# Shaping a minibinder for a PadR-family regulator

The surface this binder covers is mostly helical, with loop and strand residues alongside, and it mixes hydrophobic side chains with polar and charged ones. It belongs to a PadR-family transcription regulator from Methanocella, and the sequence shown may be just one domain of that protein.

Target sequence: MADLDLIILGSLLGMPAHGYQLKQNIELTYGKRYVNLSNSRLYPRLSKLEADGYIEGKREPQEKVPDRKTFHVTPAGIERLKELVATPLGPREDEFDFLARASFFGLITADERRKIIEPLYQAKVNELAEARKKREQFGQYMDKFSLAVLDYGIAAIGNTVEMYRKLLDAE

Starting binder, 83 residues: SMRERVERLFDELAEEDISDDEKIEVLERLVEEVKEEKGLSLQEAGLFIYEAYFQSPDREENRDFWTLLLLSAMMRAAIKEVQ

Predicted structure:
Amino acid sequence: MADLDLIILGSLLGMPAHGYQLKQNIELTYGKRYVNLSNSRLYPRLSKLEADGYIEGKREPQEKVPDRKTFHVTPAGIERLKELVATPLGPREDEFDFLARASFFGLITADERRKIIEPLYQAKVNELAEARKKREQFGQYMDKFSLAVLDYGIAAIGNTVEMYRKLLDAE
Amino acid sequence: SMRERVERLFDELAEEDISDDEKIEVLERLVEEVKEEKGLSLQEAGLFIYEAYFQSPDREENRDFWTLLLLSAMMRAAIKEVQ
């Protein structure tokens, strides 16, 4: 779901790691529920990022596994990460894709953050207004289970609006 | 030695009655100190601290907790450096 290159580069920026430790760090940070990370997905991306010059493997100090590489993000990798974070969401990206980028918003300018967030914020404010209108117009006709689901949805939309507001106000 | 200072700091943080955010701030300063004193990149300083941290026997029971705090401190430092 989320861009795996963004997650890899961001995680390695926070802490250099070999592939196994990187997988553990990603799963610790994001949870396996949101990042379904297998070796068959991870290692080809690590190889590609290294080949493209975005990460660099360095020898591990310990001799128990002499061919093990500890990956570090290069200056080009930092610039690539900034590009990925600053890219507006596409139509198939969801809330987790946004949240993964949002954790790195400190790497980009306020103008870049606004370009990503402002249209999402406006759309979500409109969505909230429509959901509240539906609740007002049809709530008395809904059974209690449908109403509970609608009320949960309204609260969830409101929480997202508040989150966008906070991110827009952050420096 | 710097390794001994790192281990001692983690021992002190484990006993201090301060918030997790305050612990992260202390770790962030430690990362900058290691970076400057050893002439390392930020990433290398973080790895040095990580390796020193895991060699302390007192850390195994709370490994995930301290790992998350260090990762948080590293990310704060990395963002400042990129800005």

All structures and binding effects here are model predictions, so experiments might show something different. Each trial changes the running best and is compared with it. We begin from a design with no reliable placement on the target, so its residues have no contacts we can assign.

## Trial 1

What happens if we change Y to T at position 50, in the binder's third helix, and D to Y at position 64, in its fourth?

Result: The predicted effect is negative, and the starting design stays. With no reliable placement before or after, contacts cannot explain the loss.

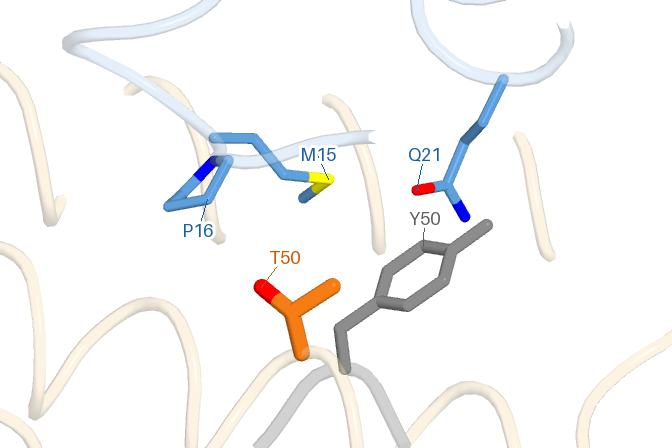
Y to T at position 50, with the old side chain in gray, the new one in orange and target M15, P16 and Q21 in blue. The close-ups each come from a single predicted structure, whose polar contacts are dashed; a bond that most other predictions lack is treated as absent in the text.

## Trial 2

How does the binder fare with L to Q at position 47, in helix 3, and I to V at position 79, in helix 4?

Result: The pair has a negative predicted effect and is dropped. Both changes reduce hydrophobic surface, which may matter, but the binder's position remains uncertain.

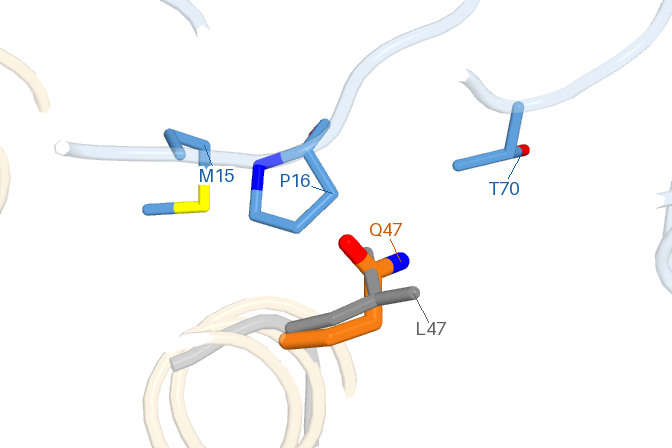
L to Q at position 47, shown with target M15, P16 and T70.

## Trial 3

What does a side chain do where there was none, as with G to L at position 46, in helix 3?

Result: The predicted effect is negative, so glycine stays. Leucine usually suits a helix better, but that is evidently not enough, and there are no dependable contacts to say why.

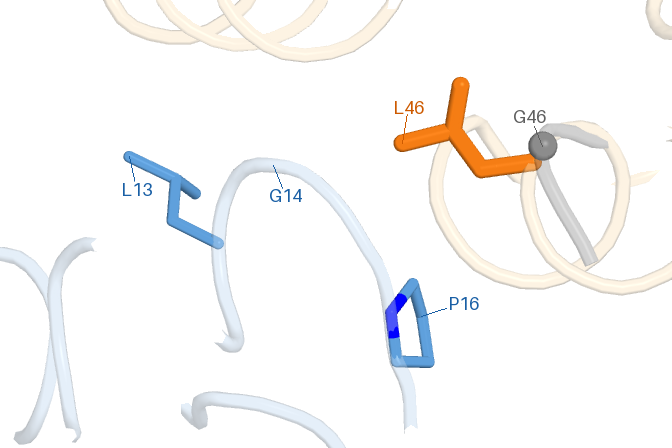
G to L at position 46, shown with target L13, G14 and P16.

## Trial 4

Suppose helix 3 gains two basic residues, through Q to K at position 43 and L to R at position 47. What would you expect?

Result: We discard both, because the predicted effect is negative. The binder has no settled position, so we cannot blame any particular charge pairing.

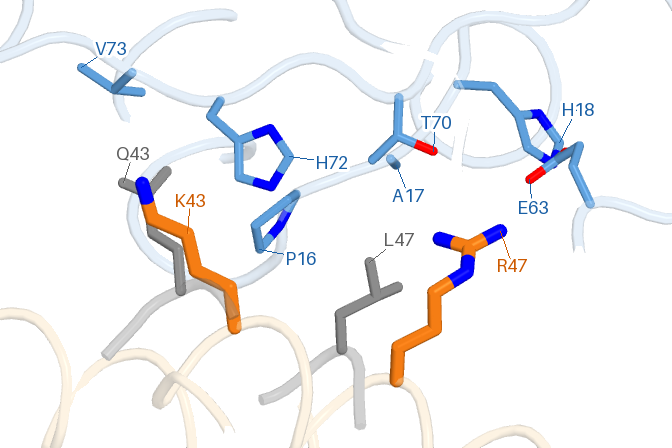
Q to K at position 43 and L to R at position 47, with target residues including P16, E63 and H72.

## Trial 5

What if two branched side chains in helix 4 become flexible ones, with L to M at position 68 and I to M at position 79?

Result: The predicted effect is about neutral, and neither change is kept. Both positions stay hydrophobic, and the placement stays unresolved.

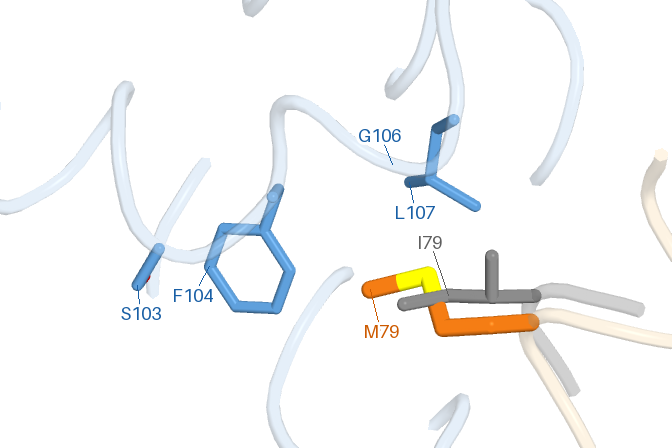
I to M at position 79, shown with target S103, F104, G106 and L107.

## Trial 6

How does a shorter hydrophobic side chain do in helix 4, with L to V at position 70?

Result: The prediction is essentially unchanged, so leucine remains. There is still no trustworthy interface to interpret.

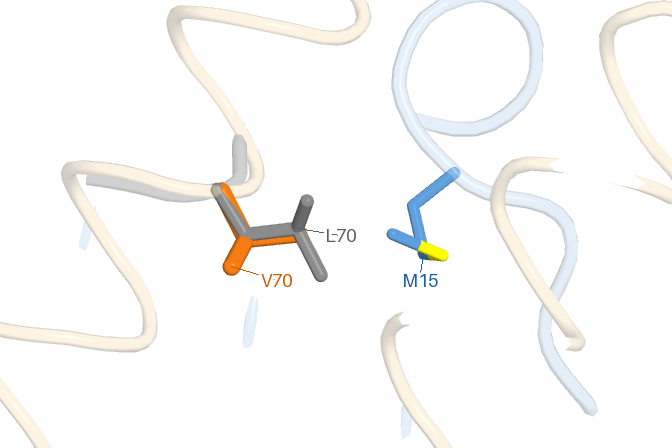
L to V at position 70, shown with target M15.

## Trial 7

Changing E to Q at position 44, in helix 3, removes a charge while preserving shape. Which way does it go?

Result: Neither way, as the predicted effect is roughly neutral. Removing this charge does not settle the binder on the target, and glutamate stays.

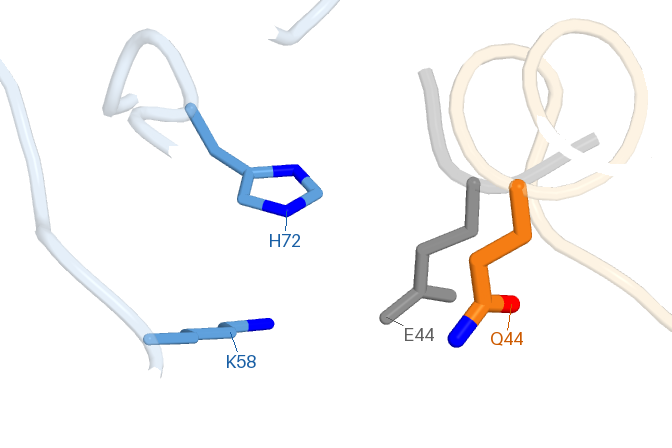
E to Q at position 44, shown with target K58 and H72.

## Trial 8

What about adding a charge to helix 4, with I to E at position 79?

Result: This has a negative predicted effect, and we keep the starting design. The position may prefer a hydrophobic residue, though no reliable contacts confirm that here.

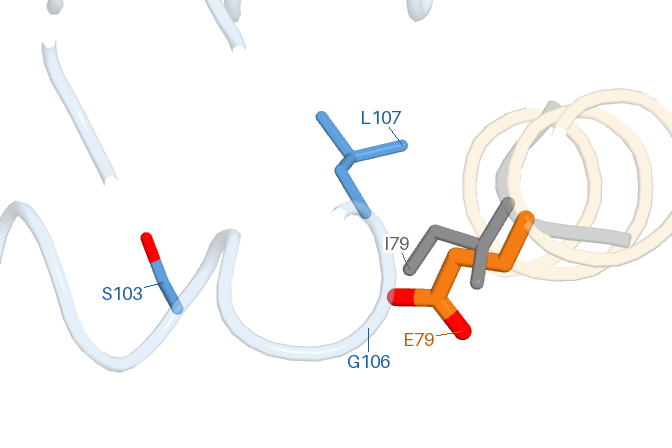
I to E at position 79, shown with target S103, G106 and L107.

## Trial 9

What follows from removing a side chain in helix 4 altogether, with M to G at position 74?

Result: The predicted effect is large and positive, making this the running best. The binder now takes a well-defined position, with its G74 just grazing target L13 and G14. Glycine normally destabilizes a helix, but it also lets two helices approach closely. Methionine probably obstructs that approach, so the gain seems to come from letting neighboring residues reach the target.

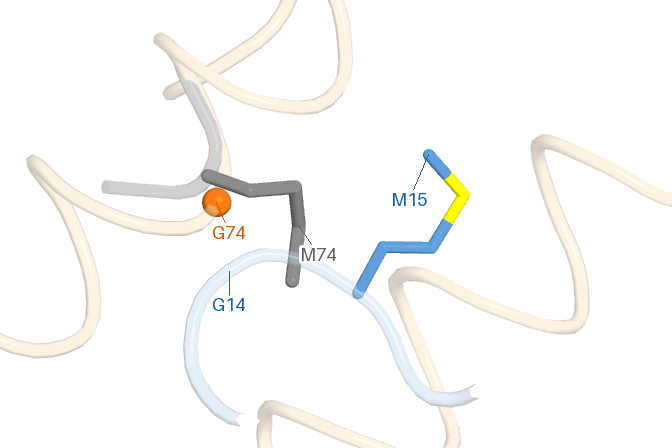
M to G at position 74, shown with target G14 and M15.

## Trial 10

In helix 4, binder M75 rests against target G10, L13 and F104, while binder V82 meets target K82 and L107. What do M to L at position 75 and V to L at position 82 do?

Result: Together they have a positive predicted effect, and both join the running best. Binder L75 keeps target L13 and F104 but loses G10, and binder L82 shifts to target I78. Leucine is less flexible than methionine and favors helices more than valine does. Either property could help, and this trial cannot separate them.

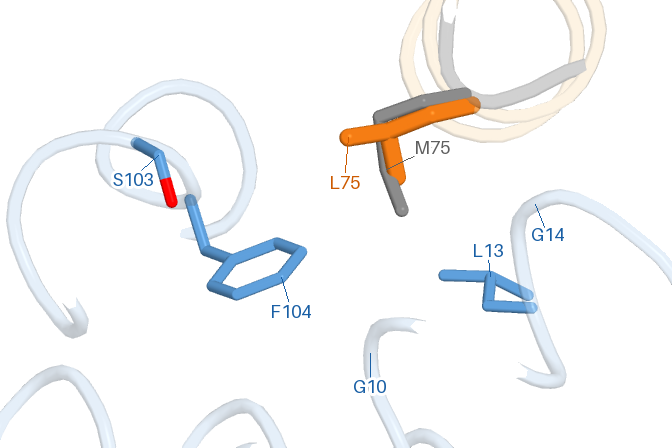
M to L at position 75, with target residues including G10, L13 and F104.

## Trial 11

Binder E44 forms a salt bridge with target K58, and binder A78, in helix 4, sits against target L13. How do E to Y at position 44 and A to L at position 78 fare?

Result: The predicted effect is strongly negative, and both are dropped. Binder Y44 trades the salt bridge for contact with target P16, T70 and H72, including a hydrogen bond to H72. Binder L78 still meets target L13, and binder L47 gains target M15.

However, binder Q43 loses its packing against target H72 and V73, and binder Q83 loses its hydrogen bond to the backbone of target G106. Added bulk at either position may shift the binder, disturbing both ends of the interface.

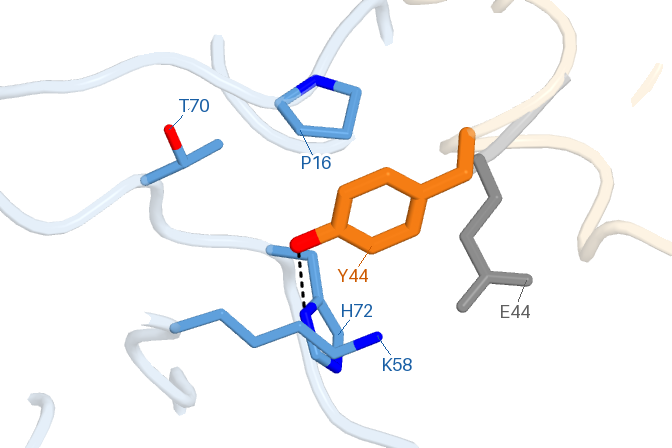
E to Y at position 44, shown with target P16, K58, T70 and H72.

## Trial 12

Binder D64 and L68 both lie against target L28. What comes of D to F at position 64 with L to M at position 68?

Result: A large negative predicted effect rules out the pair, and the binder loses its defined placement. The aromatic ring is a plausible cause, since tyrosine at 64 also belongs to a losing pair in trial 1, while methionine at 68 belongs to a neutral one in trial 5. Neither change is tested alone, however.

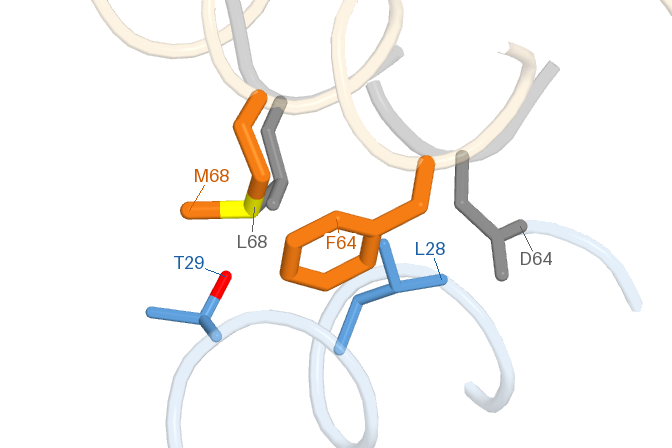
D to F at position 64 and L to M at position 68, shown with target L28 and T29.

## Trial 13

Return to binder E44 and its salt bridge with target K58. What if the acid is one carbon shorter, with E to D at position 44?

Result: The predicted effect is close to neutral, and the running best stands. Binder D44 loses the bridge and only brushes target H72. The bridge therefore seems to contribute little, and its loss alone is unlikely to explain trial 11.

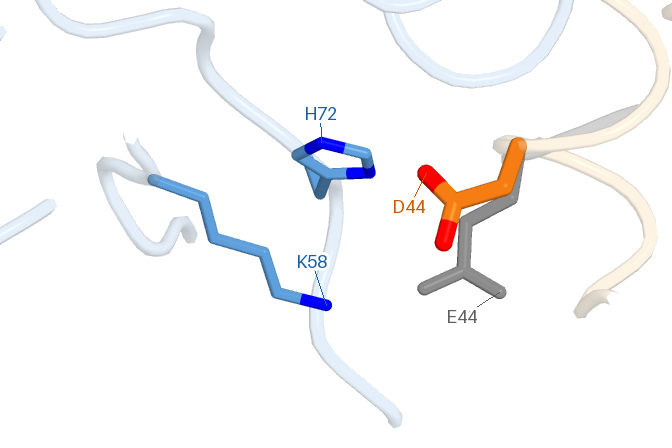
E to D at position 44, shown with target K58 and H72.

## Trial 14

Binder Q43 contacts target P16, H72 and V73 and hydrogen-bonds to the V73 backbone. Binder Y50 leans on target M15 and hydrogen-bonds to target Q21. What would you predict for Q to S at position 43 with Y to F at position 50?

Result: The predicted effect is negative, so neither is kept. Binder S43 reaches only target P16, while binder F50 touches target M15 and Q21. Both hydrogen bonds are gone, presumably because serine is too short and phenylalanine lacks the hydroxyl. Either change could account for the decline.

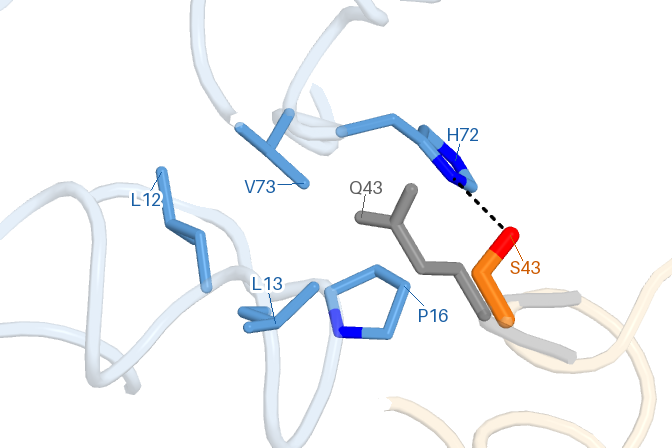
Q to S at position 43, with target residues including P16, H72 and V73.

## Trial 15

Binder Q43 meets target P16, H72 and V73, and binder G74 lightly touches target L13 and G14. How does the design respond to Q to Y at position 43 and G to Y at position 74?

Result: The pair is rejected, with a strongly negative predicted effect and no dependable placement left. Tyrosine at 74 probably blocks the close approach, as methionine seems to, although replacing binder Q43 may also contribute.

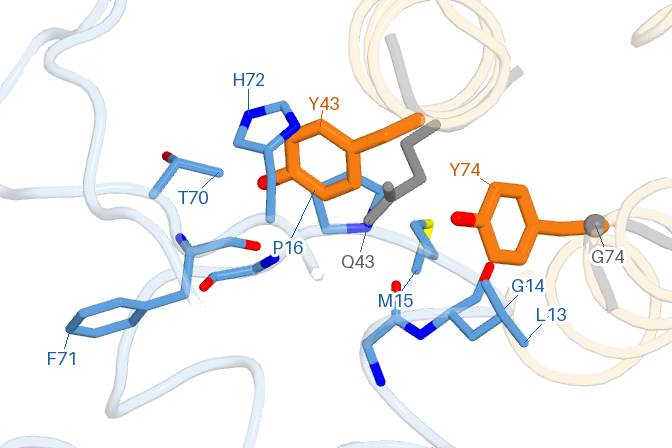
Q to Y at position 43 and G to Y at position 74, laid onto the earlier design's pose, with target residues including L13, G14, P16 and H72.

## Trial 16

Binder L68 rests on target L28. What happens with L to A at position 68?

Result: Little changes in the prediction, and leucine stays. Alanine still reaches target L28, which suggests that this contact does not need a large side chain.

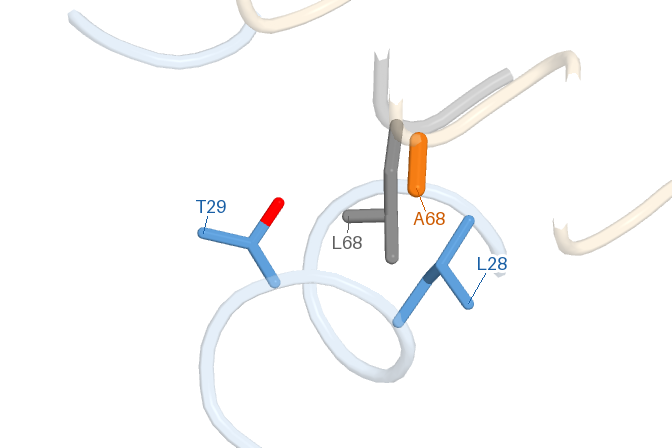
L to A at position 68, shown with target L28 and T29.

## Trial 17

Binder G46 makes only glancing contact with target M15. What does G to T at position 46 do?

Result: The predicted effect is positive, and the change enters the running best. Threonine sits against target M15, probably filling a small gap. Leucine, from trial 3, may be too large for that space, but that design still has methionine at 74 and no reliable placement, so the comparison is loose.

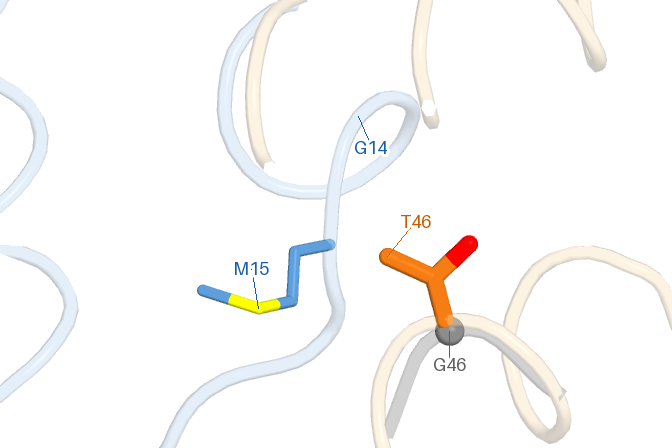
G to T at position 46, shown with target G14 and M15.

## The overall best design

The best design comes from trial 17. It carries G to T at position 46, M to G at position 74, M to L at position 75 and V to L at position 82. Relative to the start, the predicted effect is large and positive, and the interface is modelled with confidence.

Final sequence: SMRERVERLFDELAEEDISDDEKIEVLERLVEEVKEEKGLSLQEATLFIYEAYFQSPDREENRDFWTLLLLSAGLRAAIKELQ

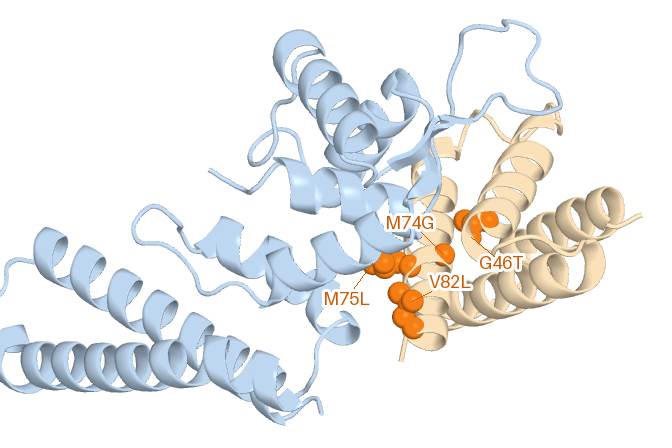
The whole final complex, with the target in pale blue, the binder in pale orange and the side chains that differ from the start as orange spheres.

## What does this target want from a binder?

The predictions favor two helices lying close against the target around L13, G14 and M15. The clearest preference is for glycine at binder position 74, with largely hydrophobic contacts around it. Binder T46, Y50, L70 and L71 gather around target M15, and binder L47 covers target P16. Binder L75 and A78 meet target L13, with L75 also reaching target F104. Farther along, binder I79 rests on target G106 and L107, and binder L82 on target I78.

The favored design also has hydrogen bonds from binder Q43 to the target V73 backbone, binder Y50 to target Q21, and binder Q83 to the target G106 backbone. Glutamine's reach at 43 and tyrosine's hydroxyl at 50 look worth keeping, though neither is tested alone. Binder positions 44 and 68 tolerate shorter side chains. Binder E51 lies near the like-charged target E60, a possible weakness that remains untested.

Above all, the predictions argue against bulk at binder position 74. They also disfavor an acid at 79 and, on the weaker evidence of paired changes, larger residues at 44, 64 and 78. A new local contact is best avoided if it costs the fit of the rest of the interface.